# Design review: a minibinder against a DUF424 family protein

## The two partners and the site

The target is a DUF424 family protein from Candidatus Woesearchaeota archaeon, possibly one domain of it. The binder is an 84-residue minibinder.

Target sequence: MIYVKLHQSEHSEILAVCDEELIGKTFTEEDKEIKVSKEFFQGELLSEEDTIKILKDCTNANIIGKKAINCALDAAIISKENIFSCGGIVHAQYYSLK

Starting binder sequence: QPVQPFGNGVYLAERFRRDGRIATFTATRNGKTYDVEVDMNTHDAIVTDVDTGEEWKNEEASEISRRIALMMAEQKDLQARANQ

The predicted pose of the binder on its target:
Amino acid sequence: MIYVKLHQSEHSEILAVCDEELIGKTFTEEDKEIKVSKEFFQGELLSEEDTIKILKDCTNANIIGKKAINCALDAAIISKENIFSCGGIVHAQYYSLK
Amino acid sequence: QPVQPFGNGVYLAERFRRDGRIATFTATRNGKTYDVEVDMNTHDAIVTDVDTGEEWKNEEASEISRRIALMMAEQKDLQARANQ
């Protein structure tokens, strides 16, 4: 299962997506840090199939974890050369002007 | 016309800082790194290639920079509130 949370504000829609097991954890590498905070990422638990559908239409997404990244690859919003890592965890931030 | 450095895609944003209206960060896309400064009120941005010093101030660079800045700011704001 994958946590999916939509943050809407006056000027943006931000989709926070992470593997269920990563919630609340922090990953560090050198002077870099990824914090999978509950406040930003802990939304609704969705299947991978439903997560792919949501990612296909998103305009801003912060995606953390192997399962979440595989969903984004399947949704065709990222490619393998776009994936970053920190402390052993893969992630990507996707931005579209659609 | 120079090649547009910012567009749809995946960015790594690091060293995000905000002091009032001005946000700064570095952004990496396709192996290229840029220094970005964004006015969070007007959404105007200056994008600088760290290797060449070339600058871009166009509308597309500003919009992508704004979206990155808003993503980073929202994440930090929510974390700060949770710690109170």

Every structure and every effect on binding described here comes from a prediction model, not from a laboratory measurement. Whether any of these designs binds in reality is unknown.

The modelled site has three parts. The first is the target's strand through H91–Y95 and the tail after it, S96 and L97. In the starting design, the binder's N-terminal loop runs along this edge: G9 and Y11 pair backbone to backbone with the target's Y95 and Q93, V10 rests against I78, N82, A92 and Y94, and N8 reaches L97. The second is a charged and aromatic patch, where the binder's L12 meets F84 and its E14 forms a salt bridge with K32. The third is a mixed surface of I14, F40, N60 and N62, covered by the binder's long first helix, chiefly M71, E74, Q75 and L78.

## The helix face and the binder's outer loop

Step 1 makes two substitutions in the binder's helix, I64→Q and Q75→S. Together they are predicted to leave binding about unchanged, so the starting design remains the working design. Q64 still touches the target's L97, and S75 keeps a hydrogen bond to N62 while trading F40 for I14. The pose shifts, and N8 loses its contacts with S96 and L97. A likely reason for the small effect is that both new side chains are polar and can still serve a partly polar surface.

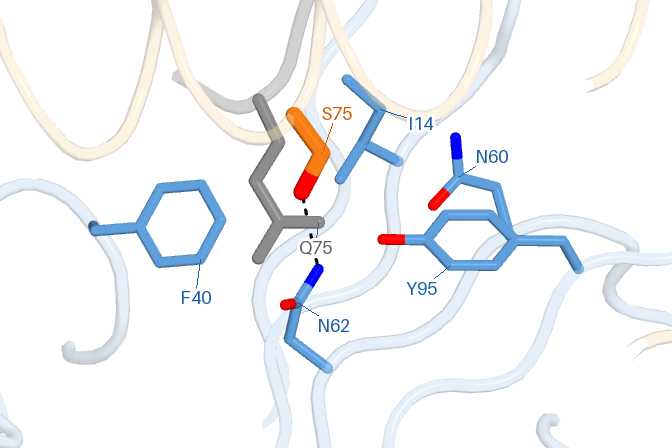
Close-up of Q75→S, the old binder laid onto the new pose, with the old side chain gray, the new one orange and the target's I14, F40, N60, N62 and Y95 blue. The close-ups each come from a single predicted structure, whose polar contacts are dashed; the discussion ignores those that don't recur across predictions.

Step 2 changes one residue in a binder loop away from the target, R21→P. It is predicted to strengthen binding, and P21 is carried forward in the working design. Neither arginine nor proline has a steady contact with the target here. Elsewhere, N8 gains a hydrogen bond to S96, and V10 now also rests on F84. Proline is rigid and may steady the loop, but the contacts do not show this.

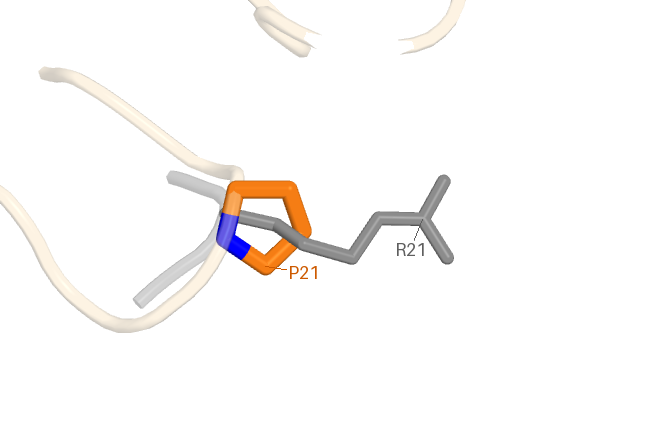
Close-up of R21→P, where no target residue is close enough to be drawn.

Step 3 tests R66→H, on the binder's helix. The substitution is predicted to bind more weakly, and the working design keeps R66. The arginine side chain had a hydrogen bond to the backbone of the target's H11; histidine has no steady contact, and the whole pose differs. Histidine is shorter, which probably costs it that reach.

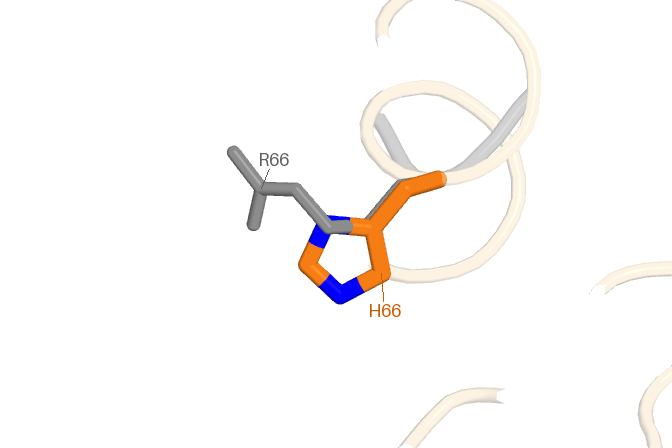
Close-up of R66→H, the old binder laid onto the new pose, where no target residue is close enough to be drawn.

## The N-terminal loop, the first strand and the helix

Step 4 combines N8→S in the loop, E14→A in the first strand and R66→T in the helix. The trio is predicted to weaken binding and is not kept. N8 had bonded to S96 and to the backbone of L97, but S8 only grazes L97. A14 touches F84 instead of making E14's salt bridge with K32, and T66 loses the link to H11. All three replacements are smaller and give up polar or charged contacts, a plausible shared cause, though their separate shares cannot be told apart.

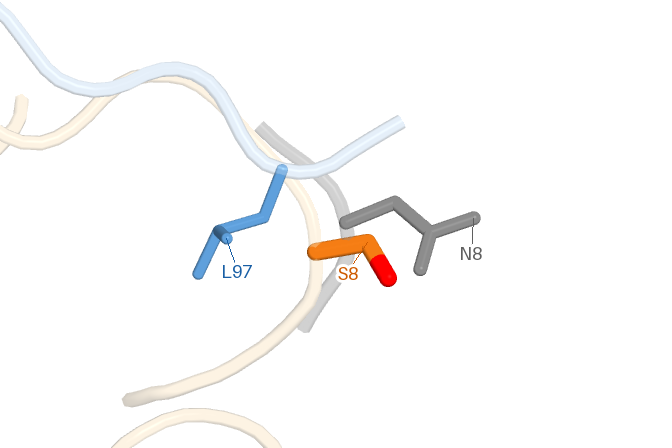
Close-up of N8→S, the old binder laid onto the new pose, with the target's L97.

Step 5 brings together Y11→K in the loop, E14→Q in the first strand and M72→L in the helix. This set is predicted to weaken binding strongly, and the working design stands. Before the change, Y11 pairs with the backbone of Q93 and lies on Y95, E14 holds K32, and M72 lightly brushes Q93. Afterward the model settles on no dependable placement for the binder, so new contacts cannot be read. Losing an aromatic ring beside Y95 and a negative charge beside K32 may both matter.

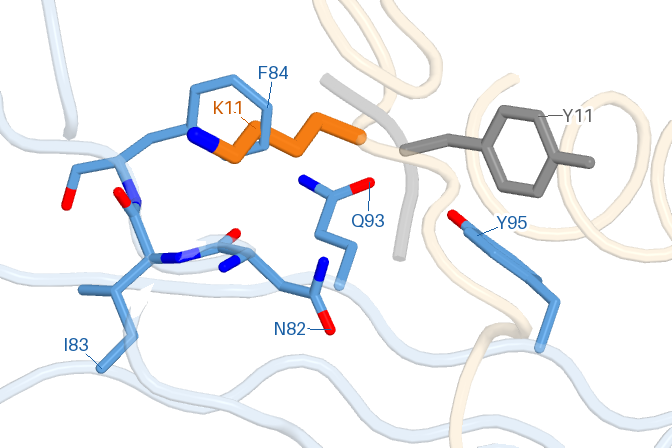
Close-up of Y11→K, the variant laid onto the earlier design's pose, with the target's N82, I83, F84, Q93 and Y95.

Step 6 makes three helix substitutions, M71→L, E74→D and A82→E. Again binding is predicted to be much weaker, and none of them is carried forward. M71 had covered I14, F40, N60, N62 and Y95, E74 had touched H7 and F40, and A82 had sat against E39. The variant's pose is too uncertain to interpret. One possible contributor is E82, which would bring a negative charge toward the target's own glutamate, E39.

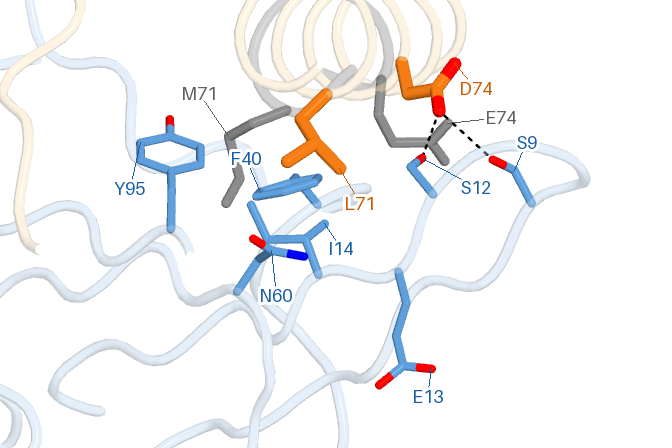
Close-up of M71→L and E74→D, with the target's S9, S12, E13, I14, F40, N60 and Y95.

Step 7 pairs L12→A in the first strand with E63→Y and L78→M in the helix. The combination is predicted to bind far more weakly, leaving the working design as it was. A12 reaches N82 rather than F84, Y63 loses the contact E63 had with L97, and M78 moves from E39 and F40 to H7, S9 and I14. The pose shifts: G9 now pairs with L97 and Y11 with Y95, while N8 loses its contacts with S96 and L97. Alanine's small size probably sacrifices greasy contact at F84, but the set cannot be divided.

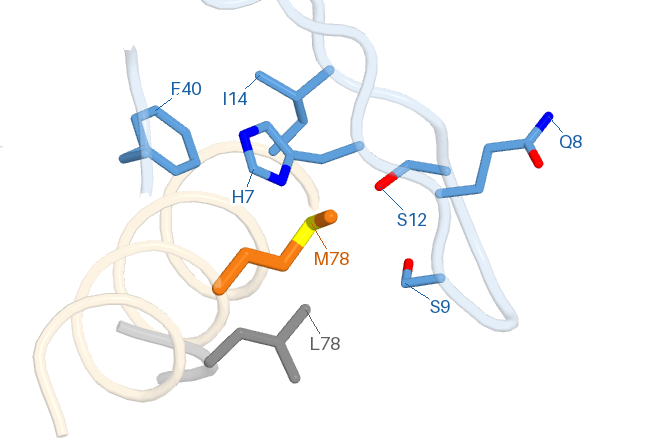
Close-up of L78→M, the old binder laid onto the new pose, with the target's H7, Q8, S9, S12, I14 and F40.

## Helix position 74, the loop's N8 and the third strand

Step 8 substitutes two helix residues, E63→S and E74→Q. Predicted binding weakens, and both glutamates stay in the working design. S63 hardly reaches L97. Q74 gains a hydrogen bond to H7 and touches I14, but no longer F40. Farther off, N30 gains a bond to N82, while N8 loses its bond to S96, R66 its bond to H11's backbone and R67 its contact with Y95. The loss of negative charge near the target's histidines may contribute.

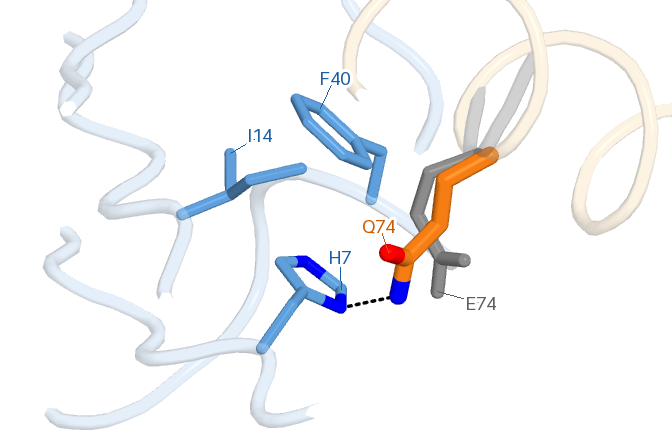
Close-up of E74→Q, with the target's H7, I14 and F40.

Step 9 isolates the loop position with N8→Q. This single substitution is predicted to weaken binding strongly, so N8 stays. Asparagine bonds to S96 and to the backbone of L97; with glutamine, the model finds no dependable pose. The two side chains carry the same amide group, so glutamine's extra length is the likely problem.

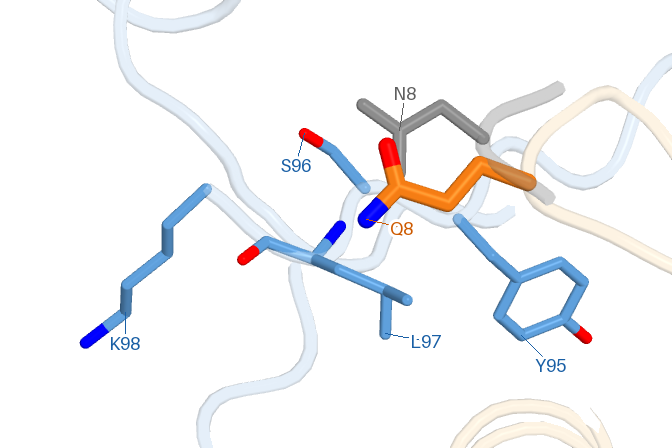
Close-up of N8→Q, the variant laid onto the earlier design's pose, with the target's Y95, S96, L97 and K98.

Step 10 places a greasier residue in the binder's third strand, T28→I. It is predicted to bind more weakly and is left out of the working design. I28 does rest more firmly on F84 than T28 did. Yet N8 loses its bond to S96, E14 its packing on K32 and R67 its bond to N60. The added hydrophobic contact apparently does not repay those polar losses.

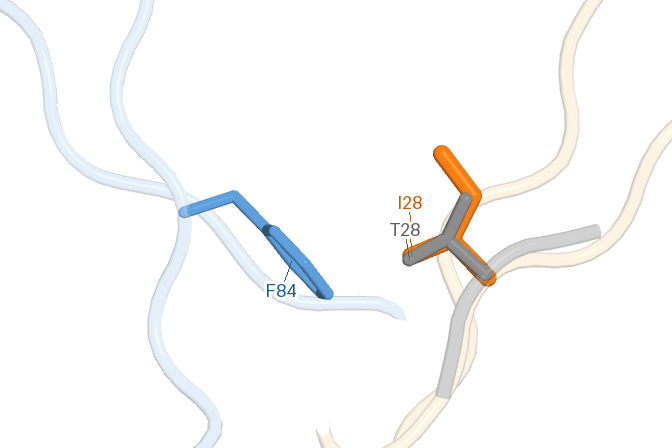
Close-up of T28→I, with the target's F84.

Step 11 tries E74→D alone. The shorter acid is predicted to weaken binding, and E74 remains. D74 leaves H7 and F40 for S9 and H11, with hydrogen bonds to both and to the backbone of H11. The pose shifts, G9 and Y11 pair with L97 and Y95, and N8 loses its hold on S96 and L97. D74 also lies near the target's E10, and repulsion between the two negative charges may offset the new bonds.

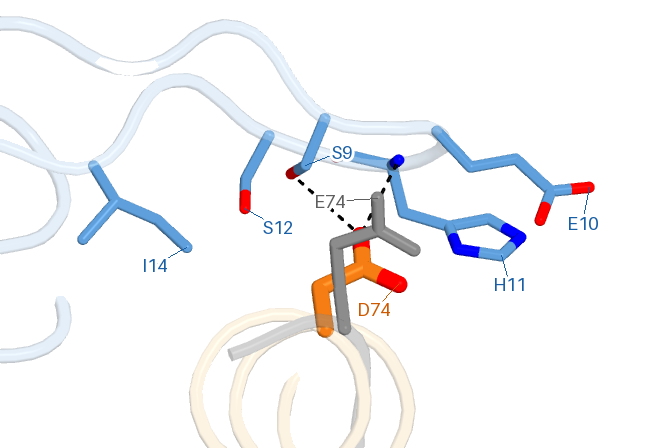
Close-up of E74→D, the old binder laid onto the new pose, with the target's S9, E10, H11, S12 and I14.

## Helix position 67 and its neighbors

Step 12 changes three helix residues at once, R67→V, I68→Y and L78→Y. The outcome is predicted to be weaker binding, and the working design is unchanged. R67 had bonded to N60 and to the backbone of S96; V67 touches only L97. Y68 adds S96 and L97 to the old contact with Y95, and Y78 reaches H7, I14 and F40. The pose shifts, and V10 loses F84. Valine cannot form the side-chain hydrogen bonds that arginine made, a possible factor among three mixed changes.

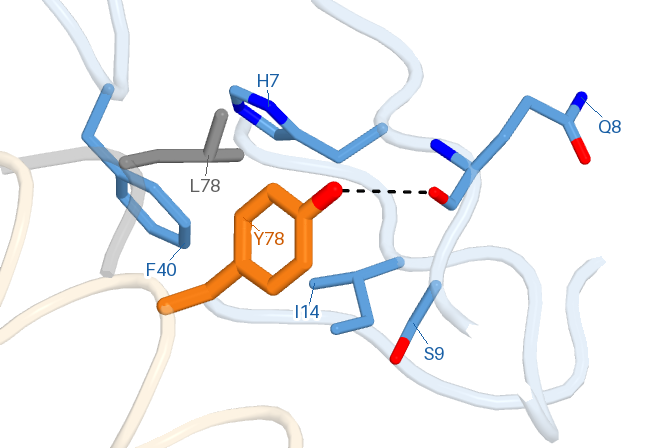
Close-up of L78→Y, the old binder laid onto the new pose, with the target's H7, Q8, S9, I14 and F40.

Step 13 joins A23→V, in the third strand away from the target, with R67→N in the helix. The pair is predicted to bind more tightly, and both substitutions enter the working design. V23, like A23, has no steady contact. N67 keeps L97 but gives up R67's bonds to N60 and the backbone of S96. In the shifted pose, A13's backbone bonds to Q93, H43 meets H11 and I68 reaches S96, while V10 loses F84 and A92. This mixed balance does not explain the gain.

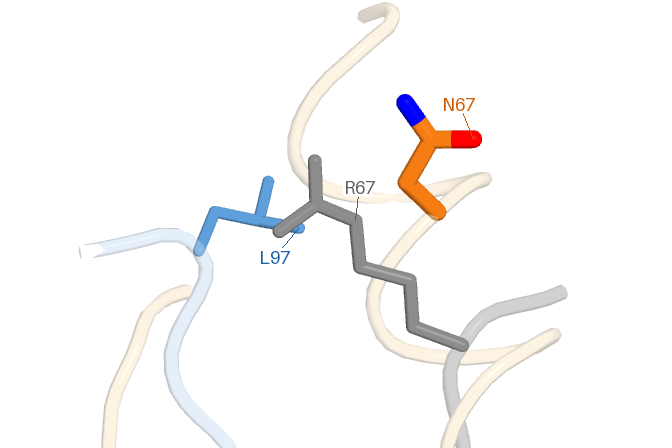
Close-up of R67→N, the old binder laid onto the new pose, with the target's L97.

Step 14 alters the far end of the helix with N83→K. It is predicted to weaken binding, and N83 is retained. Asparagine sits against K35 and bonds to S37; lysine loses that bond and puts a second positive charge near K35. Repulsion is the likely reason. The pose also shifts, with E60 and E63 regaining L97 as N67 loses it.

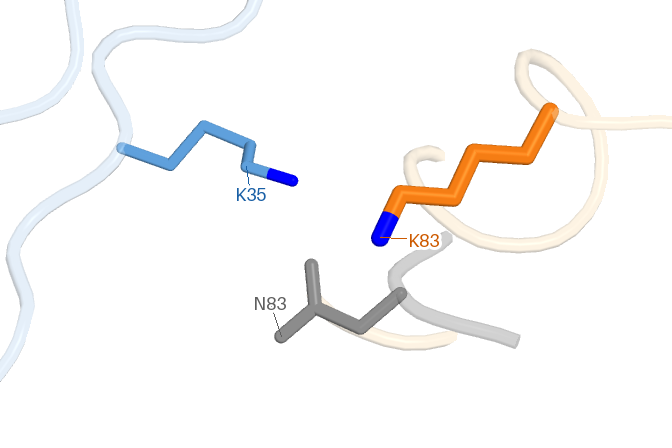
Close-up of N83→K, the old binder laid onto the new pose, with the target's K35.

Step 15 combines P5→L in the N-terminal loop, D19→V in the second strand and N67→R in the helix. The three are predicted to strengthen binding greatly, and all become part of the working design. L5 and V19, like the residues they replace, have no steady contact with the target. R67, the starting residue restored, touches L97 just as N67 did, and I68 loses S96. The contacts leave the large gain unexplained, and no single substitution can claim it.

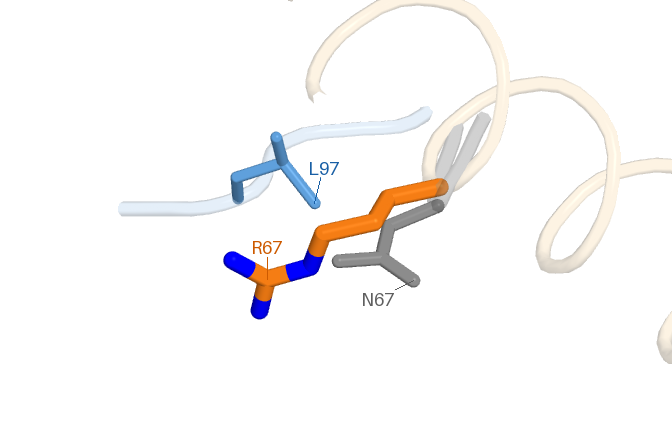
Close-up of N67→R, with the target's L97.

Step 16 sets two helix substitutions on that design, R67→K and Q75→M. They are predicted to weaken binding strongly, and neither is kept. K67 still touches L97. Q75 had bonded to N60, N62, Y95 and the backbone of A61; M75 packs on I14, N62, Q93 and Y95 but forms none of those bonds. Methionine's lack of a hydrogen-bonding amide is a likely part of the loss. R15 also loses its salt bridge with D31.

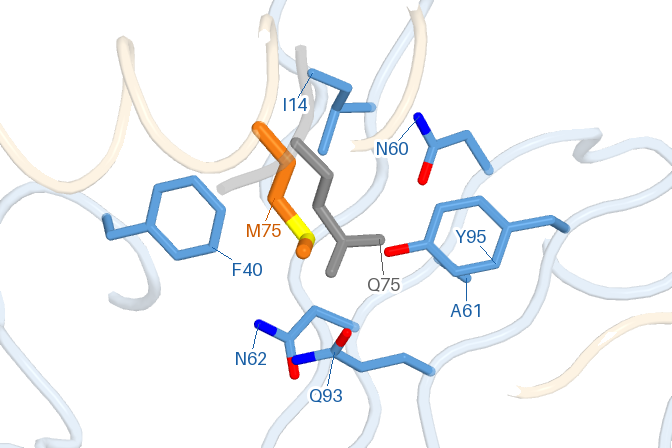
Close-up of Q75→M, with the target's I14, F40, N60, A61, N62, Q93 and Y95.

## The final design

The best design is the one from step 15, predicted to bind far more tightly than the start. It differs from the starting design by P5→L, D19→V, R21→P and A23→V; position 67 is arginine again.

Final binder sequence: QPVQLFGNGVYLAERFRRVGPIVTFTATRNGKTYDVEVDMNTHDAIVTDVDTGEEWKNEEASEISRRIALMMAEQKDLQARANQ

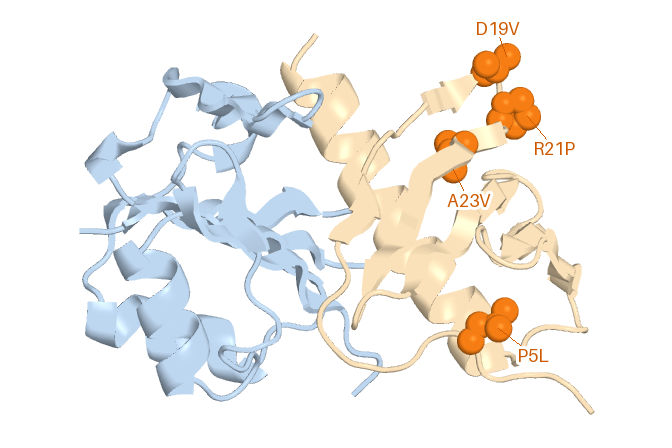
The whole final complex, target pale blue and binder pale orange, with the side chains that differ from the start as orange spheres.

## What this target wants from a binder

Along the target's Q93–L97 edge, the predictions favor a loop that pairs through its backbone, with asparagine at position 8. Glutamine there is predicted to be much worse, and serine fares poorly within a group. V10, never varied, offers a modest greasy side chain to I78, F84, A92 and Y94. Y11 and L12 look worth keeping as aromatic and hydrophobic residues, and E14 as a negative partner for K32, though these three were changed only in groups.

On the helix, position 75 appears to want a polar side chain for N60 and N62: serine is tolerated alongside I64→Q, whereas methionine appears in a much weaker pair. Position 74 favors glutamate over aspartate, and probably over glutamine. M71 and L78 supply hydrophobic cover near N60 and F40, but their replacements were never tested alone. Position 83 favors asparagine beside K35 and S37, and position 66 favors arginine over histidine, even though R66 has no steady contact in the final model.

Position 67 yields no simple rule. Arginine, asparagine, valine and lysine all can touch L97, yet they appear in designs with very different outcomes.

The predictions advise against adding positive charge near K35 or negative charge near E10, and they urge caution with negative charge near E39. They also warn against buying extra contact with F84 through T28→I. Finally, all four lasting changes lie at positions without steady target contact. Residues outside the interface therefore deserve attention too, even when the contacts cannot say why they help.